The target is an LprI-like N-terminal domain-containing protein (lysozyme inhibitor LprI family) from Bordetella.

Target sequence: MNACEAAIGNQPRTAMQACLSSRLKNAQENLQRAYARARDELKAIDSSATPHALQALKASRESFNVFMDKECKRQGAAMLGGSGSGDVELACQVALTRWRADALRQD

Starting nanobody, numbered sequentially along the chain: QVQLVESGGGLVQAGGSLRLSCAASGSISSFNIMGWYRQAPGKQRELVAAIAGESSTMYADSVKGRFTLSRDNAKNTVYLQMNSLKPEDTAVYYCNVFTGESYWGQGTQVTVSS

Predicted complex (target, then binder):
């Protein structure tokens, strides 16, 4: 279920795109803060293993971006040209970005 | 509500293999993201592998070629086949399921002796 369906109810599709775009922007900001926190924690440890861990974090971030792009394009394509394909792609991006940020939190 | 049951951890010698499984039950959509994270003492929790849909997978660079994630959608279960295990793979492995929100397992210990 996408992040905006309850929020917009029966409003026009333009409201859906605006809602999803806003939610994506917020999710991206939260994810960037999560990456920064993870990086800063590694730097604060400052062990001989820190450079390898920083490179692994960077590589994992790059792999996630590729994964999200491909999967969300696949979900949009599964709409077979329907008018909601862009909404599905954006909703996927919101969901995966939130998933990544939540998983990076060290609770 | 989603419940996760993890199994398959244990002690194994370096070079050996283990297969982890994670069965999800409860209010699960047919489309979800499932995967494995791990955390060793004194280290951050890291993504090991994740699968979306039937075949969209990602792996940590440190496990590519050695670990294989697969999914049985009929059972809402993912399997992590871990081959060529190294002491560096020693960690608690956590199942993660995302259905619009994240659910986490209790963790299963994997210990690789040198």
């Amino acid at each position: 279920m996408n992040a905006c369906e309850a929020a917009i109810g029966n409003q026009p599709r333009t409201a859906m795109q605006a809602c999803l775009s806003s939610r994506l922007k917020n999710a991206q900001e939260n994810l960037q803060r999560a990456y920064a926190r993870a990086r800063d924690e590694l730097k604060a440890i400052d062990s001989s293993a820190t450079p390898h861990a920083l490179q692994a974090l960077k590589a994992s971030r790059e792999s996630f971006n590729v994964f999200m792009d491909k999967e969300c394009k696949r979900q949009g394509a599964a709409m077979l040209g329907g008018s909601g394909s862009g909404d599905v792609e954006l909703a996927c991006q919101v969901a995966l970005t939130r998933w990544r940020a939540d998983a990076l939190r060290q609770d | 509500q989603v419940q996760l049951v993890e199994s398959g951890g244990g002690l194994v010698q370096a070079g050996g293999s283990l297969r982890l499984s994670c069965a999800a039950s409860g209010s699960i959509s047919s489309f979800n993201i499932m995967g494995w994270y791990r955390q060793a003492p004194g280290k951050q929790r890291e993504l090991v592998a994740a699968i979306a849909g039937e075949s969209s997978t990602m792996y940590a660079d440190s496990v590519k070629g050695r670990f294989t994630l697969s999914r049985d959608n009929a059972k809402n279960t993912v399997y992590l086949q871990m081959n060529s295990l190294k002491p560096e793979d020693t960690a608690v492995y956590y199942c993660n399921v995302f259905t619009g929100e994240s659910y986490w397992g209790q963790g299963t210990q994997v210990t690789v002796s040198s």

All structures and effects described here come from computation, and none from experiment.

## Y59->Q

Y59, in the binder's CDR2, only grazes the target's S63. With the starting design as the baseline, Y59->Q raises predicted affinity. The glutamine makes no lasting contact with the target, and the binder's S102 loses its hydrogen bond to target D102, so the contacts do not explain the gain. This variant becomes the parent.

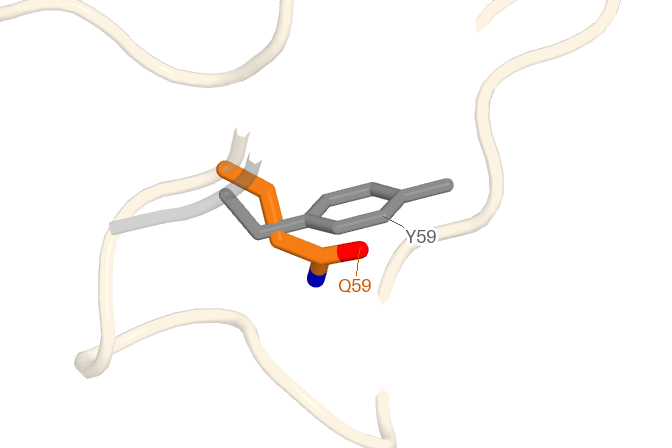
Y59->Q, with no target residue near enough to draw; close-ups show the old side chain in gray, the new one in orange and target residues in blue. Dashes in these pictures mark polar contacts in a single prediction; the text goes by what most predictions agree on, which may be fewer bonds.

## F31->Y

F31, in CDR1, lies against the target's Q75 and L96. The F31->Y variant's predicted affinity is lower than the parent's. Tyrosine keeps Q75 but loses L96, and binder A52 comes away from target F67. Gains elsewhere, including a restored hydrogen bond from S102 to target D102, do not compensate. The added hydroxyl may be a poor partner for the leucine, and F31 stays.

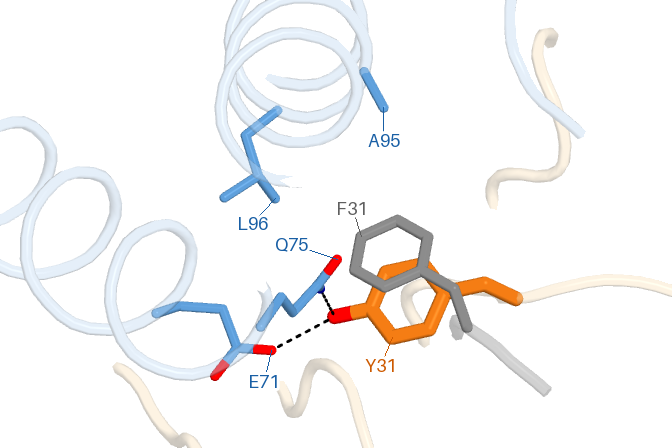
F31->Y beside target E71, Q75, A95 and L96.

## F98->H

F98, in CDR3, rests on the target's A95 and W99. In the model, F98->H appears to compromise binding severely. No reliable pose emerges, so there are no new contacts to read. Histidine is a flat ring too, but smaller and more polar, and probably covers this nonpolar patch poorly. The parent keeps F98.

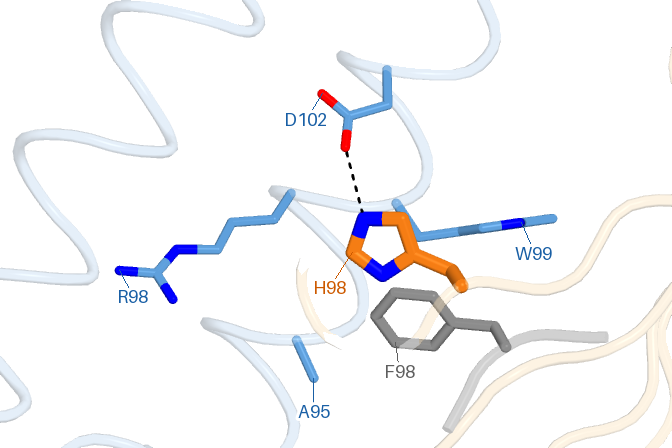
F98->H with target A95, R98, W99 and D102.

## S56->E

S56, in CDR2, sits against the target's E71 and hydrogen-bonds to it. With S56->E, the binder is predicted to bind less readily. Glutamate reaches across target F67, K70 and E71, but the hydrogen bond is gone. Trading a hydroxyl for a negative charge beside E71 likely costs more than the wider contact returns, even with K70 nearby. The substitution is dropped.

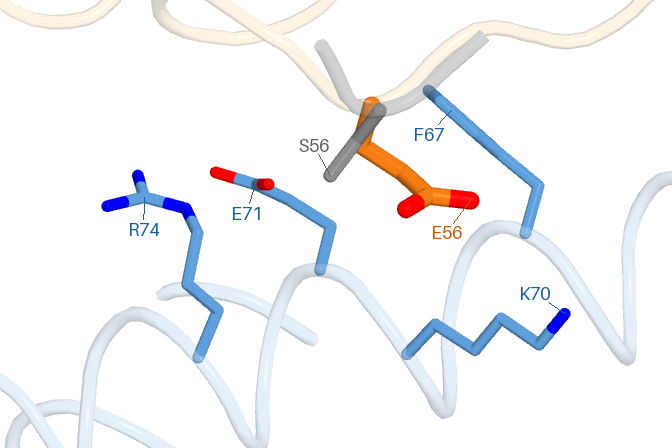
S56->E among target F67, K70, E71 and R74.

## T57->M

T57, the next CDR2 residue, just brushes the target's F67. With T57->M, modelled affinity decreases relative to the parent. Methionine adds no real contact with F67, and the differences appear elsewhere. Binder S56 gains a hydrogen bond to target R74, while binder R45 loses its bonds to the backbone of A103 and R105, and F98 shifts from target A95 toward R98. This suggests an indirect effect on how the binder sits. T57 is retained.

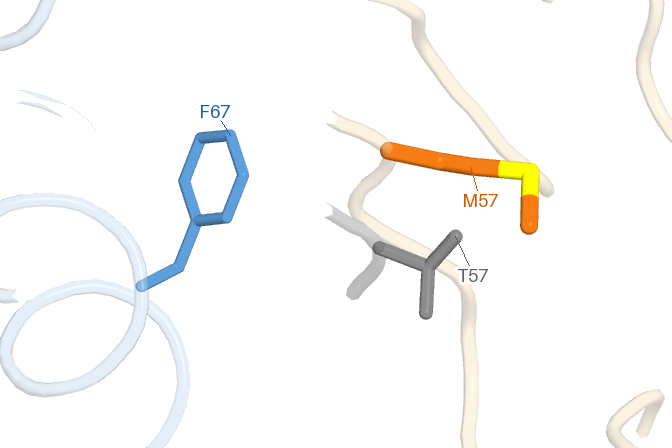
T57->M next to target F67.

## F31->D

F31->D puts a short acid in place of the ring that lies on target Q75 and L96. The computation suggests that this hurts binding. Aspartate loses both contacts and only skims target M1, and binder A52 again leaves F67. Tyrosine and aspartate both give up L96, so a wholly nonpolar side chain seems to suit this spot better. The parent is unchanged.

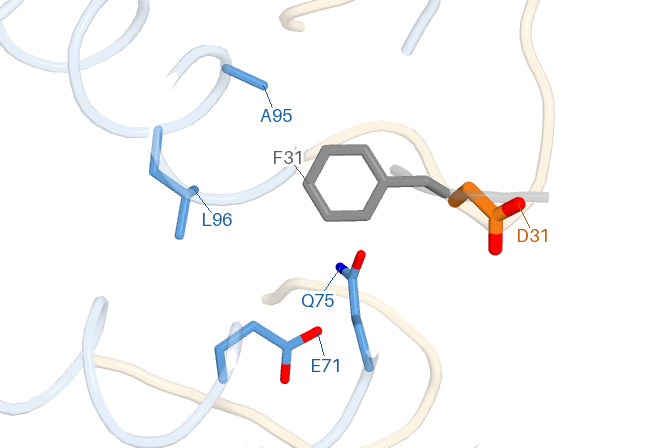
F31->D with target E71, Q75, A95 and L96.

## M58->P

M58, in CDR2, spans the target's S63, F64 and F67. Against the parent, M58->P lowers predicted affinity. Proline holds S63 and F67 but no longer reaches F64, and the pose shifts. Some new packing forms, but binder F31 leaves Q75, Y37 leaves W99, and Q44 loses its hydrogen bond to the A38 backbone. A short ring that constrains the backbone is probably a poor stand-in for a long, flexible chain, and M58 stays.

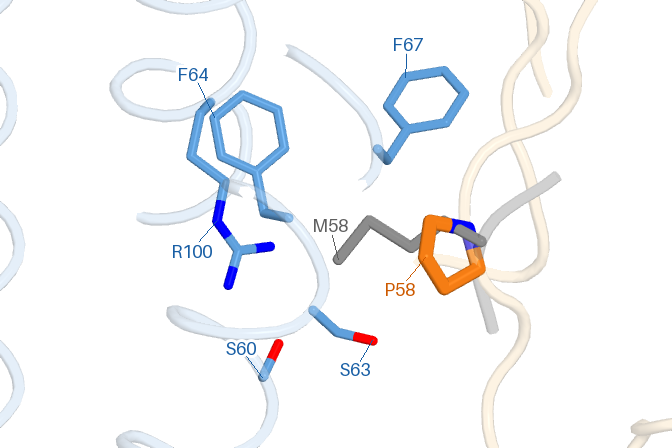
M58->P facing target S60, S63, F64, F67 and R100.

## N96->Y

N96, at the base of CDR3, hydrogen-bonds to the target's W99. The N96->Y variant's computed affinity is far lower than the parent's, and the complex cannot be placed with confidence. Binder I33, Y37, A50 and F98 already surround this tryptophan. There may be room for a small amide but not for a tyrosine ring, so N96 is kept.

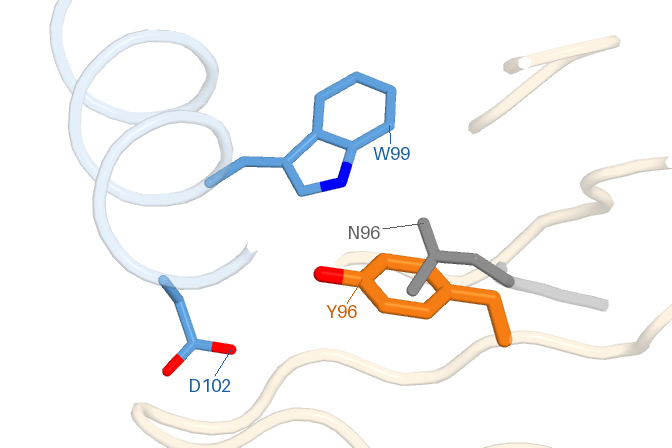
N96->Y near target W99 and D102.

## G53->D

G53, in CDR2, makes only glancing contact with the target's E71 and R74. G53->D is predicted to compromise binding badly, leaving no trustworthy pose. Aspartate could in principle pair with R74, but it also brings a negative charge close to E71. The loop may also need glycine's small size or backbone freedom, and this variant cannot separate those explanations. Glycine remains.

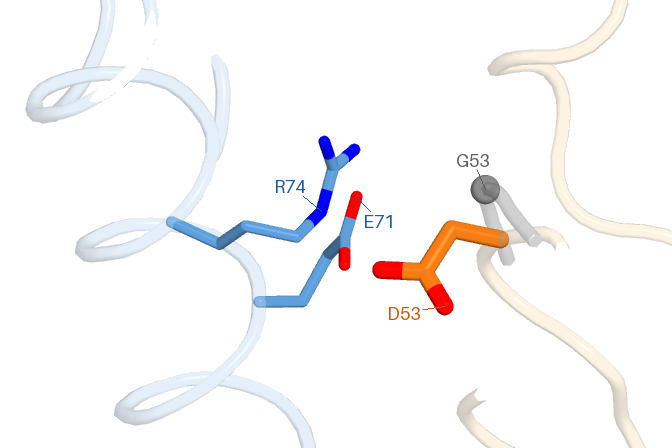
G53->D laid onto the parent's pose, with target E71 and R74.

## T57->K

T57->K places a long, positively charged chain where threonine lightly touches target F67. The binder is now expected to bind far less readily, and no dependable pose is found. So marginal a contact does not explain a loss this large. Since methionine also does worse, the short, branched threonine may be supporting the local shape of CDR2. The parent keeps it.

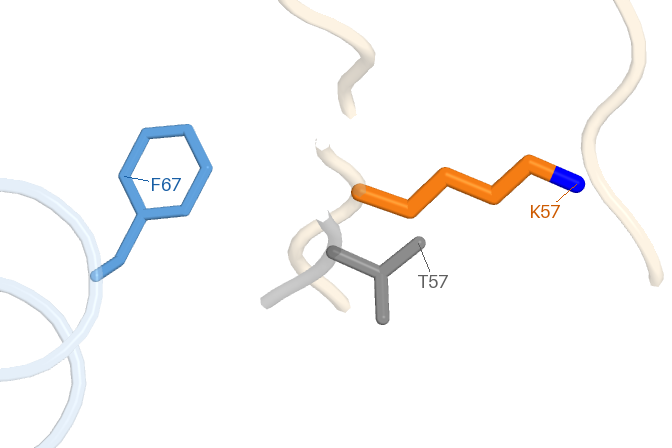
T57->K beside target F67.

## M58->N

M58->N offers a short amide to the target's S63, F64 and F67, which methionine lies across. Predicted affinity decreases sharply relative to the parent, with no convincing arrangement of the complex. Asparagine, like proline, lacks methionine's reach, and it also sets a polar group against the phenylalanines. That may be why it fares worse still, and it is not carried forward.

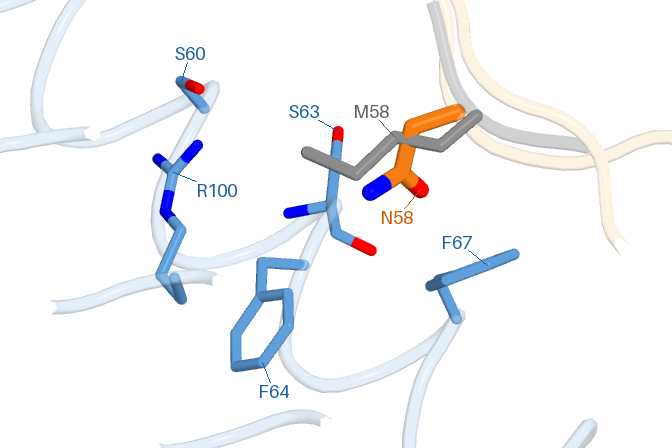
M58->N laid onto the parent's pose, with target S60, S63, F64, F67 and R100.

## A52->L

A52, in CDR2, tucks against the target's F67 and E71. In the prediction, A52->L seems to hurt binding greatly. Despite its size, leucine makes no stable contact with the target. Binder F31 also loses Q75, I33 loses L96 and F98 loses A95. The likely reading is that a methyl group already fills the space and leucine pries this side of the interface open. A52 stays.

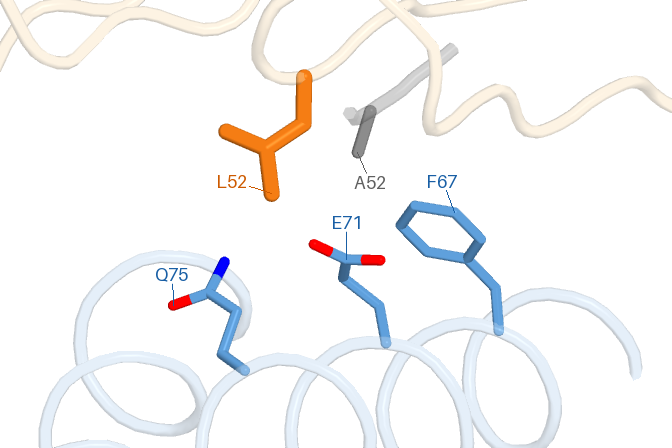
A52->L with target F67, E71 and Q75.

## F98->A

F98->A trims the ring that covers target A95 and W99 down to a methyl group. With the parent as the baseline, this lowers computed affinity steeply, and the model settles on no clear pose. Alanine is nonpolar, so polarity cannot be the whole story at this position. The ring's surface area probably matters too, and the substitution is set aside.

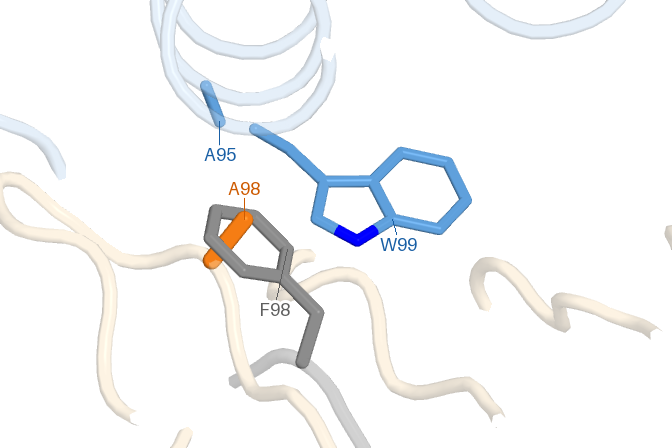
F98->A next to target A95 and W99.

## S56->T

S56->T adds a methyl group to the serine that contacts and hydrogen-bonds to target E71. This variant's predicted affinity is higher than the parent's. Threonine keeps the hydrogen bond and extends the packing to target F67 and K70. Glutamate touches the same residues but has no such bond, so the benefit likely comes from adding surface while keeping an uncharged hydroxyl for E71. The variant, carrying Q59 and T56, becomes the parent.

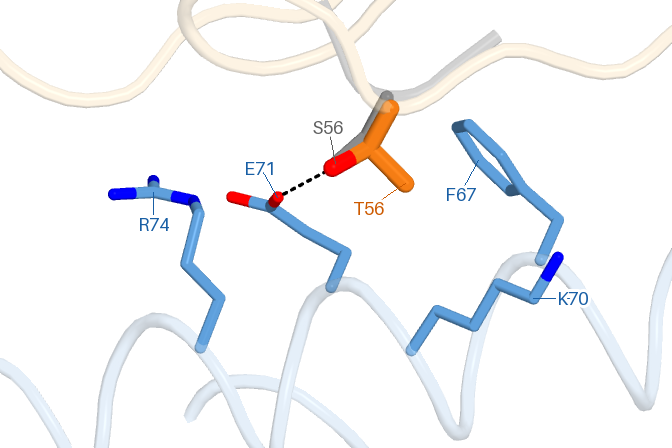
S56->T among target F67, K70, E71 and R74.

## F98->V

In the new parent, F98->V puts a branched aliphatic side chain in place of the ring over target A95 and W99. As modelled, it appears to compromise binding heavily and yields no credible pose. With histidine, alanine and valine all falling far behind, the site seems to need both size and nonpolar character, which phenylalanine combines. F98 is retained.

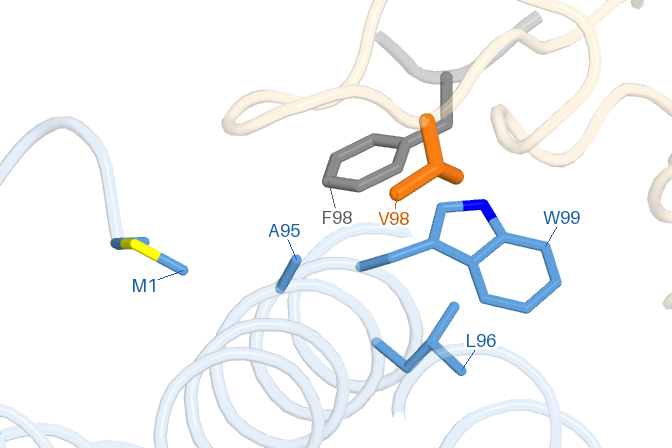
F98->V with target M1, A95, L96 and W99.

## M58->N alongside T56

M58->N now comes with threonine at position 56, again replacing the methionine that lies on the target's S63 to F67 surface. The binder is predicted to bind far less readily than the parent, and the pose is again unresolved. T56 also touches target F67, but apparently cannot make up for methionine's nonpolar cover. M58 stays.

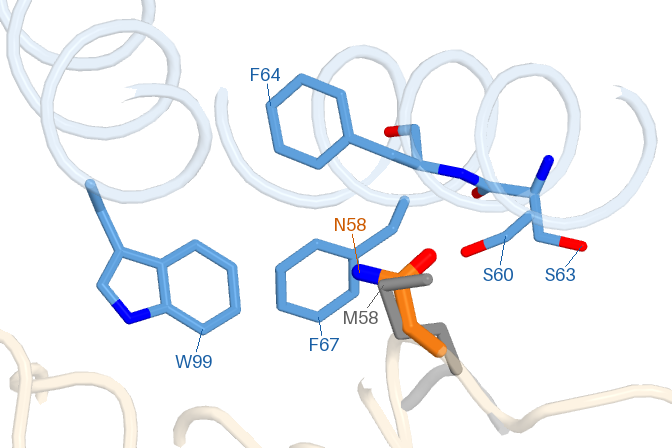
M58->N laid onto the parent's pose, with target S60, S63, F64, F67 and W99.

## S102->T

In the parent, the CDR3 residue S102 has only a faint contact with the target's W99. With S102->T, predicted affinity increases relative to the parent. Threonine both packs against target D102 and hydrogen-bonds to it, a bond that serine makes in the starting design. Binder I33 also gains A95, A50 gains F67 and F98 gains R98. The branched side chain may hold its hydroxyl more steadily toward the carboxylate. This substitution is kept.

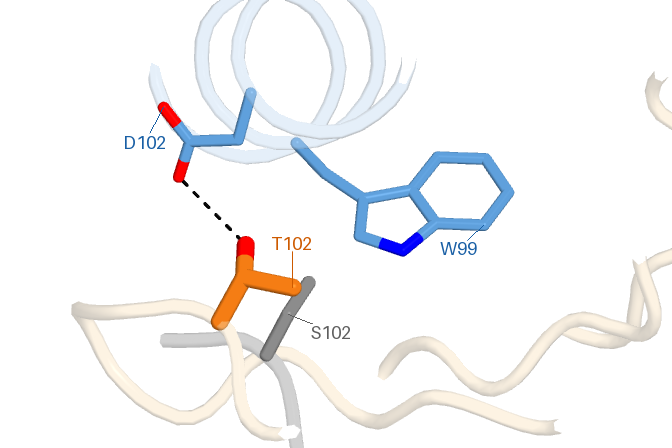
S102->T near target W99 and D102.

## What the target wants

The best design overall carries Y59->Q, S56->T and S102->T. It is predicted to bind far better than the starting nanobody, with a confidently modelled interface.

Final sequence: QVQLVESGGGLVQAGGSLRLSCAASGSISSFNIMGWYRQAPGKQRELVAAIAGESTTMQADSVKGRFTLSRDNAKNTVYLQMNSLKPEDTAVYYCNVFTGETYWGQGTQVTVSS

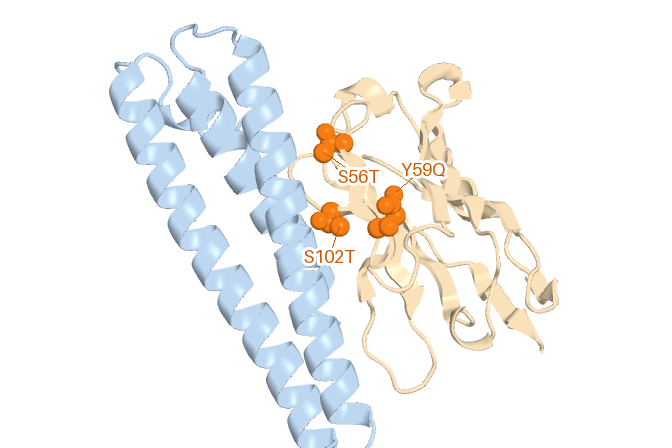
The final complex, with the target in pale blue, the binder in pale orange and the side chains that differ from the start as orange spheres.

The predictions favor a binder that encloses the target's W99 on this mostly helical surface. Binder I33, Y37, L47, A50 and F98 pack around the tryptophan, and N96 hydrogen-bonds to it. Position 98 appears to need a large nonpolar ring, with histidine, alanine and valine all very costly, and position 96 does much better with its small amide than with tyrosine.

Around target F67, the models favor a long nonpolar side chain at binder position 58 and a small one at 52. They also favor keeping G53 and T57, although these hardly touch the target. Phenylalanine is preferred to tyrosine or aspartate at 31, even though it is not among the final model's contacts. Glutamine is preferred to tyrosine at 59, for reasons the contacts do not reveal.

At the target's acidic E71 and D102, the predictions favor threonine at binder positions 56 and 102 respectively, each supplying a hydrogen bond and some packing. The framework contributes as well, though these residues are never varied: binder Q44 bonds to E41 and the A38 backbone, R45 bonds to the backbone of A103 and R105, and W104 rests on A103. On these predictions, the things to avoid are acidic side chains near target E71, added bulk at binder positions 52 and 96, long side chains at 57, and smaller or more polar replacements for M58 and F98.